# A minibinder on the helical face of an XRE family regulator

The surface this binder covered was a largely hydrophobic patch of helices, rich in methionine and aromatic side chains, with charged residues around its rim. It belongs to an XRE family transcriptional regulator from Actinomycetota.

Target sequence: MGRLRARGATSCQYALYMMRWLDRPPEDFLTGASSATGDPTLPAAGPDARLRWNLPQLHDALNRRRQDEALTWAQLAAELDCTPARLTNLRTAREADMALAMRVTQWLALPAARFIHPVTAEDLAAR

Starting binder, 64 residues: QEEREEREDELLDIMEDFLDSEDFGGDDNYDFILLIFRSIASPLAASGSPRVSRVLRRLRRRIR

Predicted complex (target, then binder):
Amino acid sequence: MGRLRARGATSCQYALYMMRWLDRPPEDFLTGASSATGDPTLPAAGPDARLRWNLPQLHDALNRRRQDEALTWAQLAAELDCTPARLTNLRTAREADMALAMRVTQWLALPAARFIHPVTAEDLAAR
Amino acid sequence: QEEREEREDELLDIMEDFLDSEDFGGDDNYDFILLIFRSIASPLAASGSPRVSRVLRRLRRRIR
Repeated sequence: MGRLRARGATSCQYALYMMRWLDRPPEDFLTGASSATGDPTLPAAGPDARLRWNLPQLHDALNRRRQDEALTWAQLAAELDCTPARLTNLRTAREADMALAMRVTQWLALPAARFIHPVTAEDLAAR
Repeated sequence: QEEREEREDELLDIMEDFLDSEDFGGDDNYDFILLIFRSIASPLAASGSPRVSRVLRRLRRRIR
């Protein structure tokens, strides 16, 4: 049993913590750098909070832009190099697949930080 | 000062937790985390603490 589960943290929360410690946005870790519109700086989290992806918000933004471009989910999945099921499951996933989430934000040309928010440890424990 | 040290210890706990895990195929984000580790090694080494040195030695063995 790994320490990740014993500490109640997910691998995504670990990745976001480390990027915040480095004071670098997630975009710095992409092999193909692209320009996003807006401030890429990750939001601050206090000592009692951890950063998480707001996956419903990310999915809603993706769906709105998909409709604006008149794409089916299958066509969009092909553009993102994933299956349509991966996109459908994104909205309700318990944990972000950060590689996929980053592809989505790159396609949207929006900073990942727009879709990341702090959640207090108390809120995490209550779940 | 103490806050910085506490955050460094928490970071090292995270890195050790990952390094103690042997299941790279069981977590969708482990490959992304390895990319972050490549970026974190240099600024972390500036600390100079023995714990940091031990963790970074383990990290170098995992990163090709």

Nothing here was measured at the bench: both the structures and the changes in binding came from a prediction model. Each step made one or two swaps in the parent, the best binder so far, and was compared with it.

## The second helix and its approach to the target

We began with N29D, which was predicted to be deleterious. The binder's asparagine had hydrogen bonded to target S11 and the backbone of A96 and M98. Aspartate made similar bonds but put a negative charge beside target D97, and that repulsion may have been the cost.

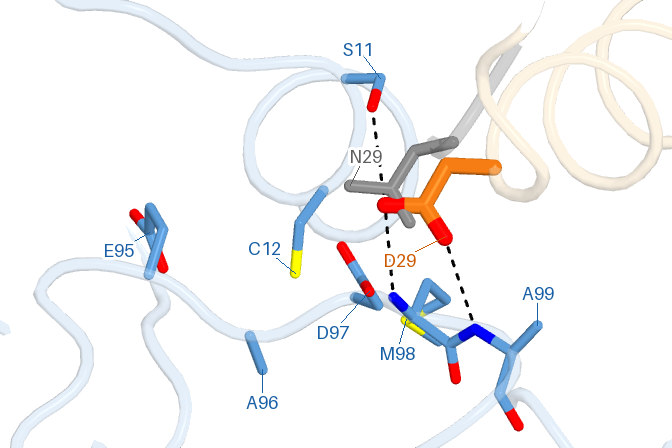
N29D near target S11, D97 and M98, with the old side chain in gray, the new one in orange and target residues in blue. Here and below, any dashes link polar atoms that lie close in one sampled model; the text follows the consensus of the predictions, so the two can differ.

I33S also left the binder less likely to bind, by the model. Isoleucine had rested against target S11 and M18, while the serine variant could not be placed reliably. A small polar group probably covered that methionine poorly.

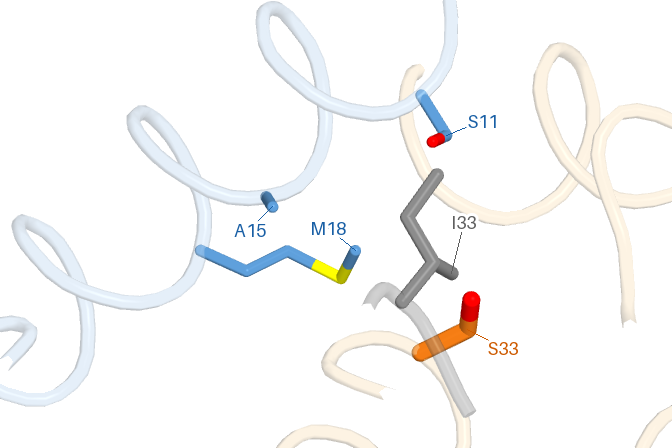
I33S beside target S11, A15 and M18.

## The aromatic edge and the methionine patch

In step three, R7W was predicted to be neutral. The binder's backbone at this position had hydrogen bonded to target Y17. Tryptophan spread across target Y17, R20, W21, G46 and P47, but the broader contact brought no gain, so the parent stayed.

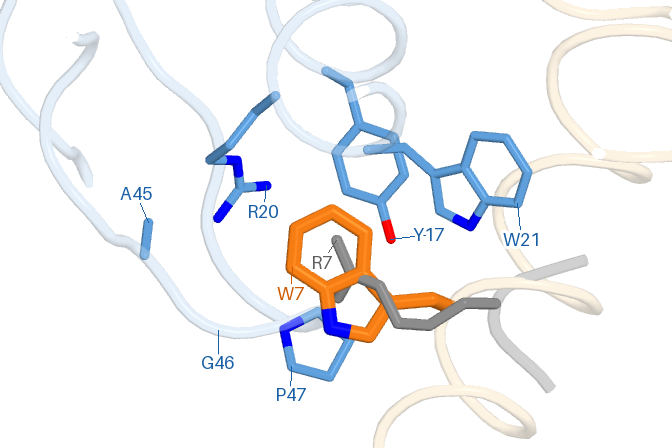
R7W among target Y17, R20, W21 and P47.

F32E was computed to be unfavorable. The binder's phenylalanine had sat among target M19, F29, M98 and M102, and with glutamate the model found no convincing arrangement. A carboxylate would presumably give up water there and get little in return.

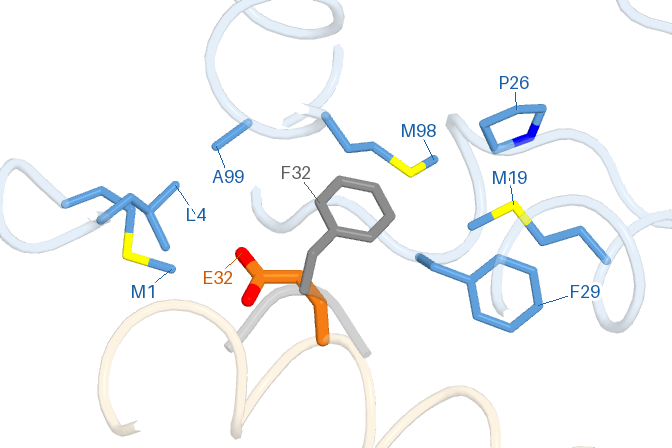
F32E with target M19, F29 and M98.

Together, E10K and I14W left the binder about as likely to bind, by the model. Lysine gave up the glutamate's hydrogen bond to target Y17. Tryptophan kept the isoleucine's contacts with target Y14 and Y17, and exchanged M18 for R7 and A9. Either both swaps mattered little or they offset each other.

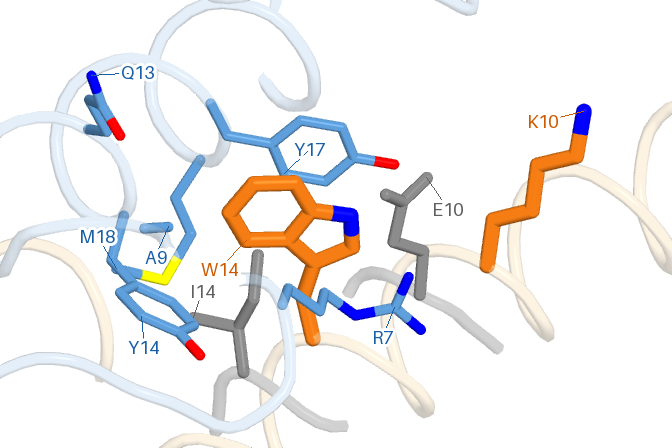
I14W and E10K near target Y14, Y17 and M18.

Next came L11W, predicted to be strongly deleterious. Leucine had fitted against target M18 and W21, whereas the tryptophan variant had no dependable binding geometry. The double ring may have been too bulky for that space.

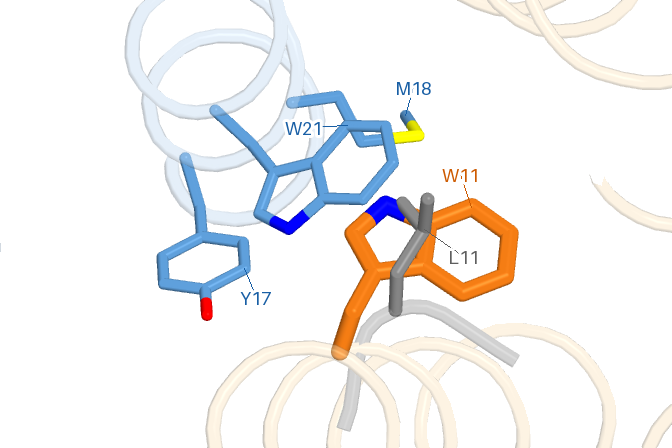
L11W against target Y17, M18 and W21.

F32I had a neutral predicted effect. Isoleucine traded the ring's contacts with target M19, F29, M98 and M102 for one with L30, and binder L35 settled against target F29. Set beside the glutamate result, this suggested that hydrophobic character mattered more here than an aromatic ring.

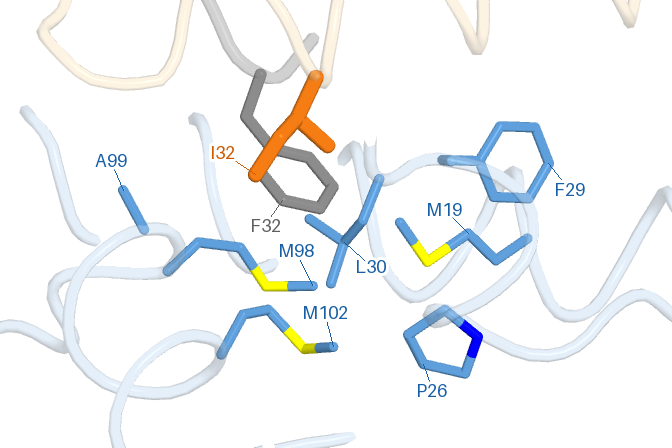
F32I amid target M19, F29, L30 and M102.

With P43L, the prediction was again neutral. Proline had touched target W21, and leucine reached L22 instead, while binder I40 lost its own contact with W21. Hydrophobic packing seemed simply to have been redistributed.

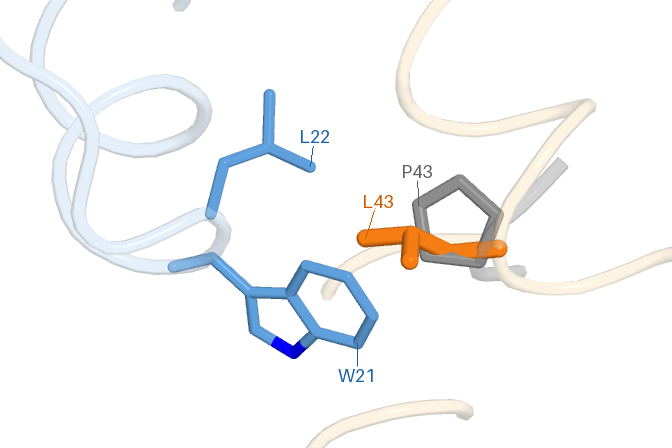
P43L next to target W21 and L22.

Step nine combined E10R and P43V, and the binder became far more likely to bind, by the model. Arginine only brushed target Y17 and P47, dropping the glutamate's hydrogen bond, while valine lay against target W21 as proline had. The whole binder shifted, however: its R7 now hydrogen bonded to target W21, and its N29 to the backbone of target A99. The gain may have come from this reseating, though neither swap could be credited alone. Both went into the new parent.

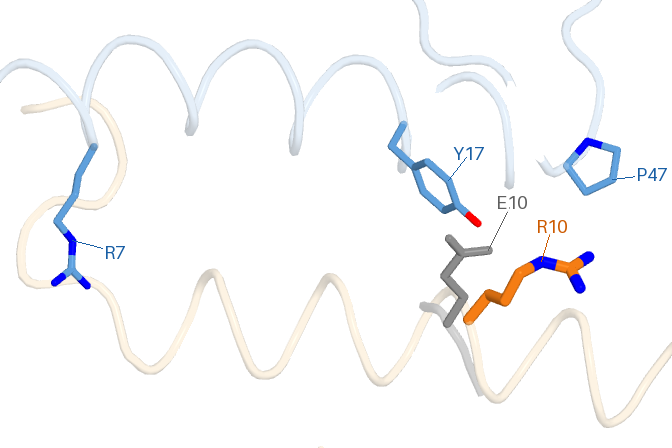
E10R near target R7, Y17 and P47.

## Around target F29 and M18

I36K was computed to be highly unfavorable. The binder's isoleucine had nestled among target A15, M18, M19 and F29, and the lysine variant yielded no trustworthy complex. Burying a charge in the middle of this hydrophobic patch was the likely problem.

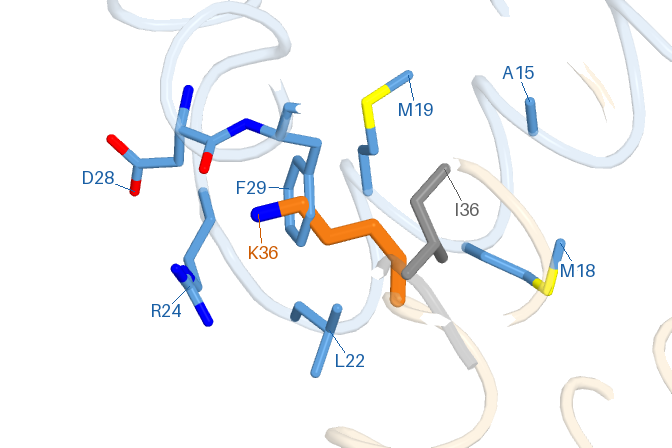
I36K laid onto the parent's pose, with target A15, M18, M19 and F29.

L35R was predicted to be beneficial, and we carried it forward. Leucine had simply leaned on target F29. Arginine kept that contact, reached target T31, and hydrogen bonded to both T31 and the F29 backbone. Its long stem and polar tip plausibly suited a spot where hydrophobic surface met an exposed loop.

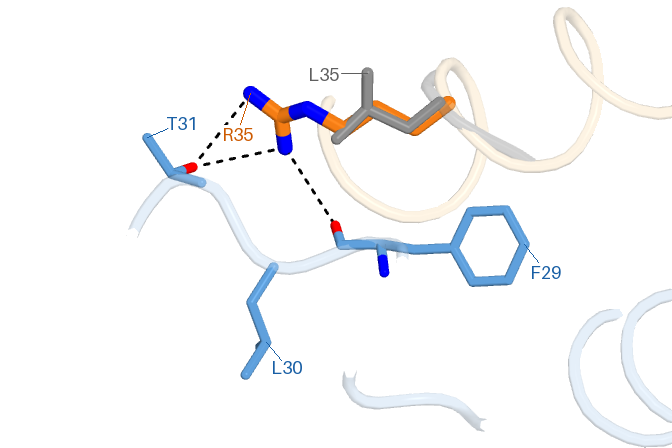
L35R beside target F29, L30 and T31.

M15V made the binder more likely to bind, by the model, and joined the parent too. Both methionine and valine only grazed target M18, so the local contacts did not explain the gain. Elsewhere, binder N29 picked up packing against target A99, and binder V43 against target L22, perhaps through a small adjustment of the helices.

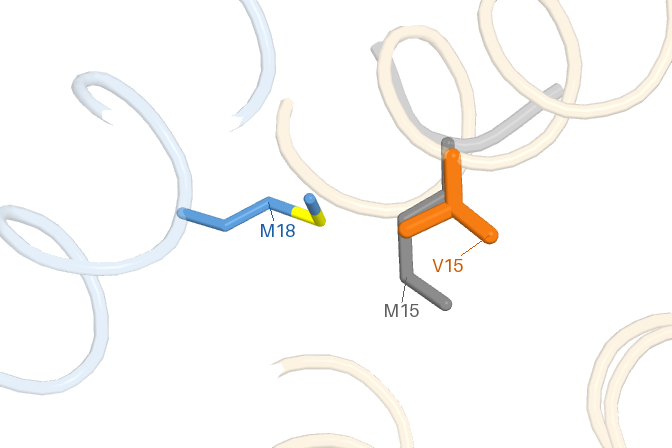
M15V near target M18.

F32I, tried on this newer parent, was predicted to be neutral. Phenylalanine had by now been touching target M19, P26, F29, L30, M98 and M102. Isoleucine met just L30 and A99, while binder D31 gained a hydrogen bond to target T31. A smaller hydrophobe again seemed sufficient, but the parent kept its ring.

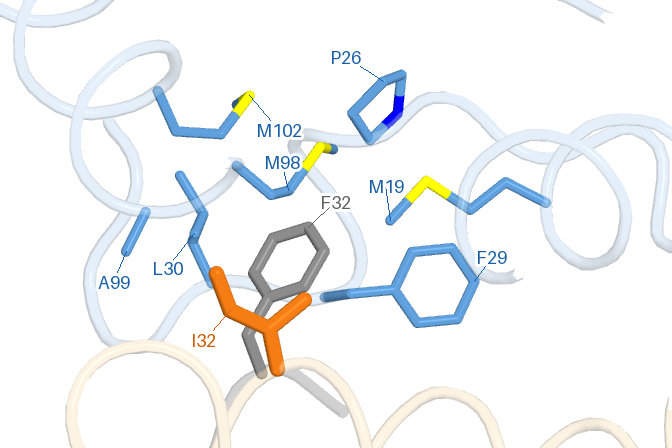
F32I with target P26, F29, L30 and A99.

Pairing F18I with N29D made no appreciable difference to the prediction. Isoleucine retained the ring's contacts with target Y14 and M18, exchanging S11 for L4. Aspartate replaced a hydrogen bond to target D97 with a like-charge encounter, though it bonded to the backbone of M98 and A99. Binder L11 and I14 gained contact with target M18, which might have offset any repulsion.

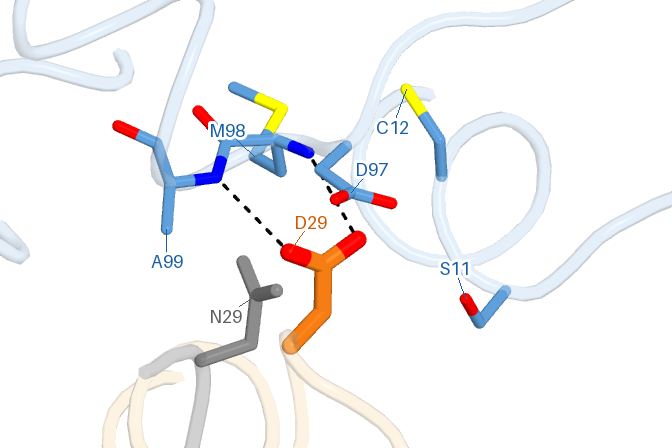
N29D beside target D97, M98 and A99.

## The charged rim and neighboring aromatics

In step fifteen, L11I with D17N was predicted to be severely deleterious. Isoleucine kept the leucine's contacts with target Y17 and W21 and added M18. Asparagine lost the aspartate's salt bridges to target R3 and R5, and was left skimming Y14. The missing charge was the more obvious suspect, although the swaps were not tested separately.

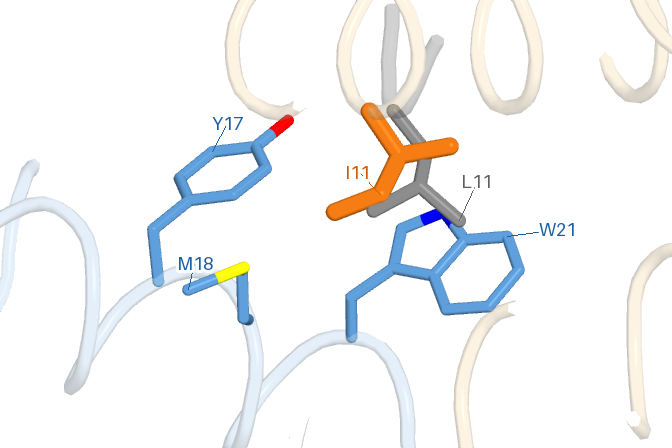
L11I against target Y17, M18 and W21.

S21D left the binder much less likely to bind, by the model. Serine had been in faint contact with target R5, and one might have expected an acid to pair with that arginine. Aspartate instead made no lasting contact with the target, leaving so large a loss unexplained.

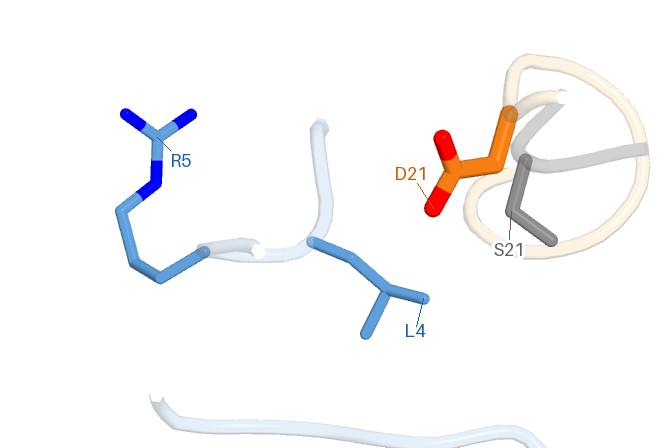
S21D near target L4 and R5.

The combination of D28M and S39E was computed to be unfavorable. Methionine gave up a salt bridge to target R103 for packing against S11 and M98, and neighboring binder N29 lost its hold on target D97 and A99. Glutamate turned the serine's hydrogen bond with target R24 into a salt bridge. The disruption around binder position 28 may have outweighed that new pairing, but neither swap was isolated.

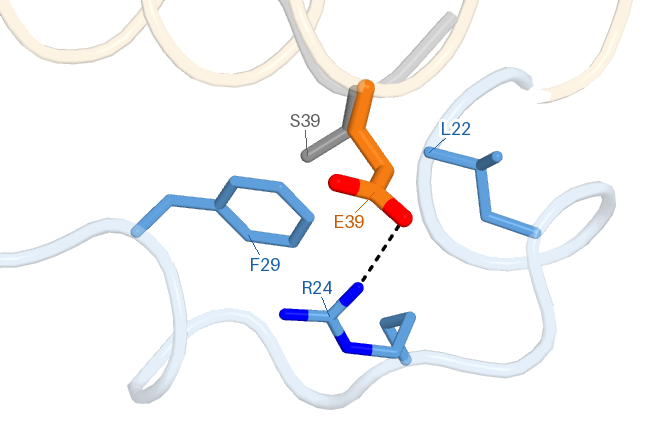
S39E with target L22, R24 and F29.

For F18W with L44Y, the prediction was strongly deleterious. Tryptophan kept target Y14 but lost the phenylalanine's contacts with S11 and M18. Tyrosine lay against target W21, which leucine had hardly reached. Binder N29, F32 and V43 also lost packing, so the added bulk, at either site or both, may have unseated the second helix.

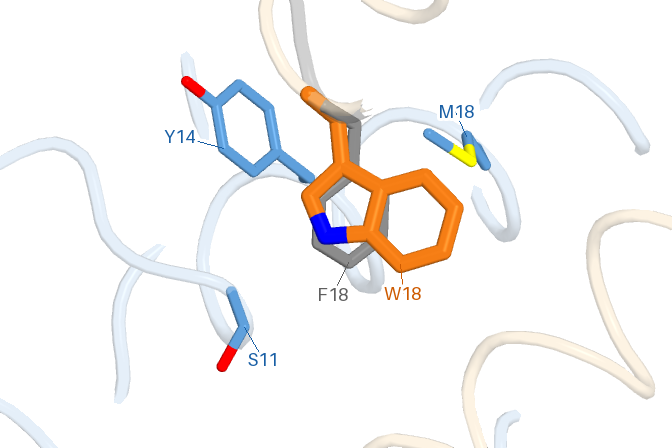
F18W beside target S11, Y14 and M18.

L11F together with R35N came out neutral in the prediction. Phenylalanine kept target Y17 and W21 and added M18, although binder R7 lost its grip on W21. Asparagine still touched target F29 and bonded to its backbone, but gave up the arginine's contact with T31. Gains and losses may have balanced, and the parent stood.

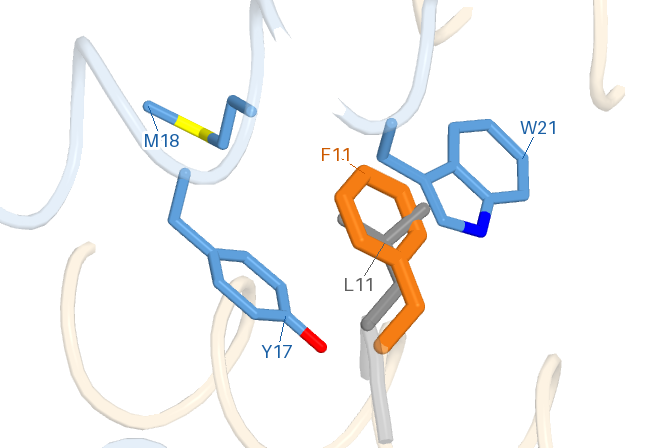
L11F among target Y17, M18 and W21.

## The whole interface

The best design was the parent from step twelve, carrying E10R, M15V, L35R and P43V. It was far more likely to bind than the starting design, by the model, and its interface was predicted with confidence.

Final binder: QEEREEREDRLLDIVEDFLDSEDFGGDDNYDFILRIFRSIASVLAASGSPRVSRVLRRLRRRIR

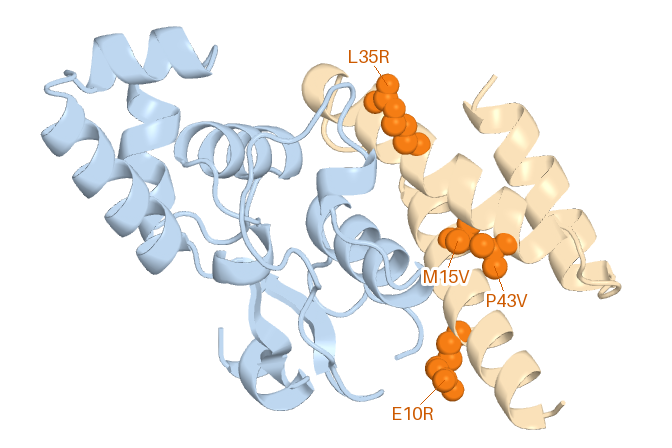
The final complex, with the target in pale blue, the binder in pale orange and side chains that differ from the start as orange spheres.

So what did the predictions favor against this target? At the center, they favored hydrophobic binder side chains over target M18, M19 and F29: isoleucine at 33 and 36, and phenylalanine or isoleucine at 32, with F37 and I40 alongside. Along the first helix, binder L11, I14 and F18 covered the target's Y14, Y17 and W21, with binder R7 and V43 also holding W21. Arginine at 10 with valine at 43 was favored as a pair, as was valine at 15 alone, although their direct contacts explained little.

At the rim, the favored design offered complementary polar groups: binder D17 for target R3 and R5, D28 for R103, N29 for D97 and the A99 backbone, S39 for R24, and R35 for T31. The predictions argued against charges at binder positions 32 and 36, serine at 33, tryptophan at 11 and aspartate at 21. More tentatively, they discouraged aspartate at 29, removing the acids at 17 or 28, and enlarging 18 and 44 together.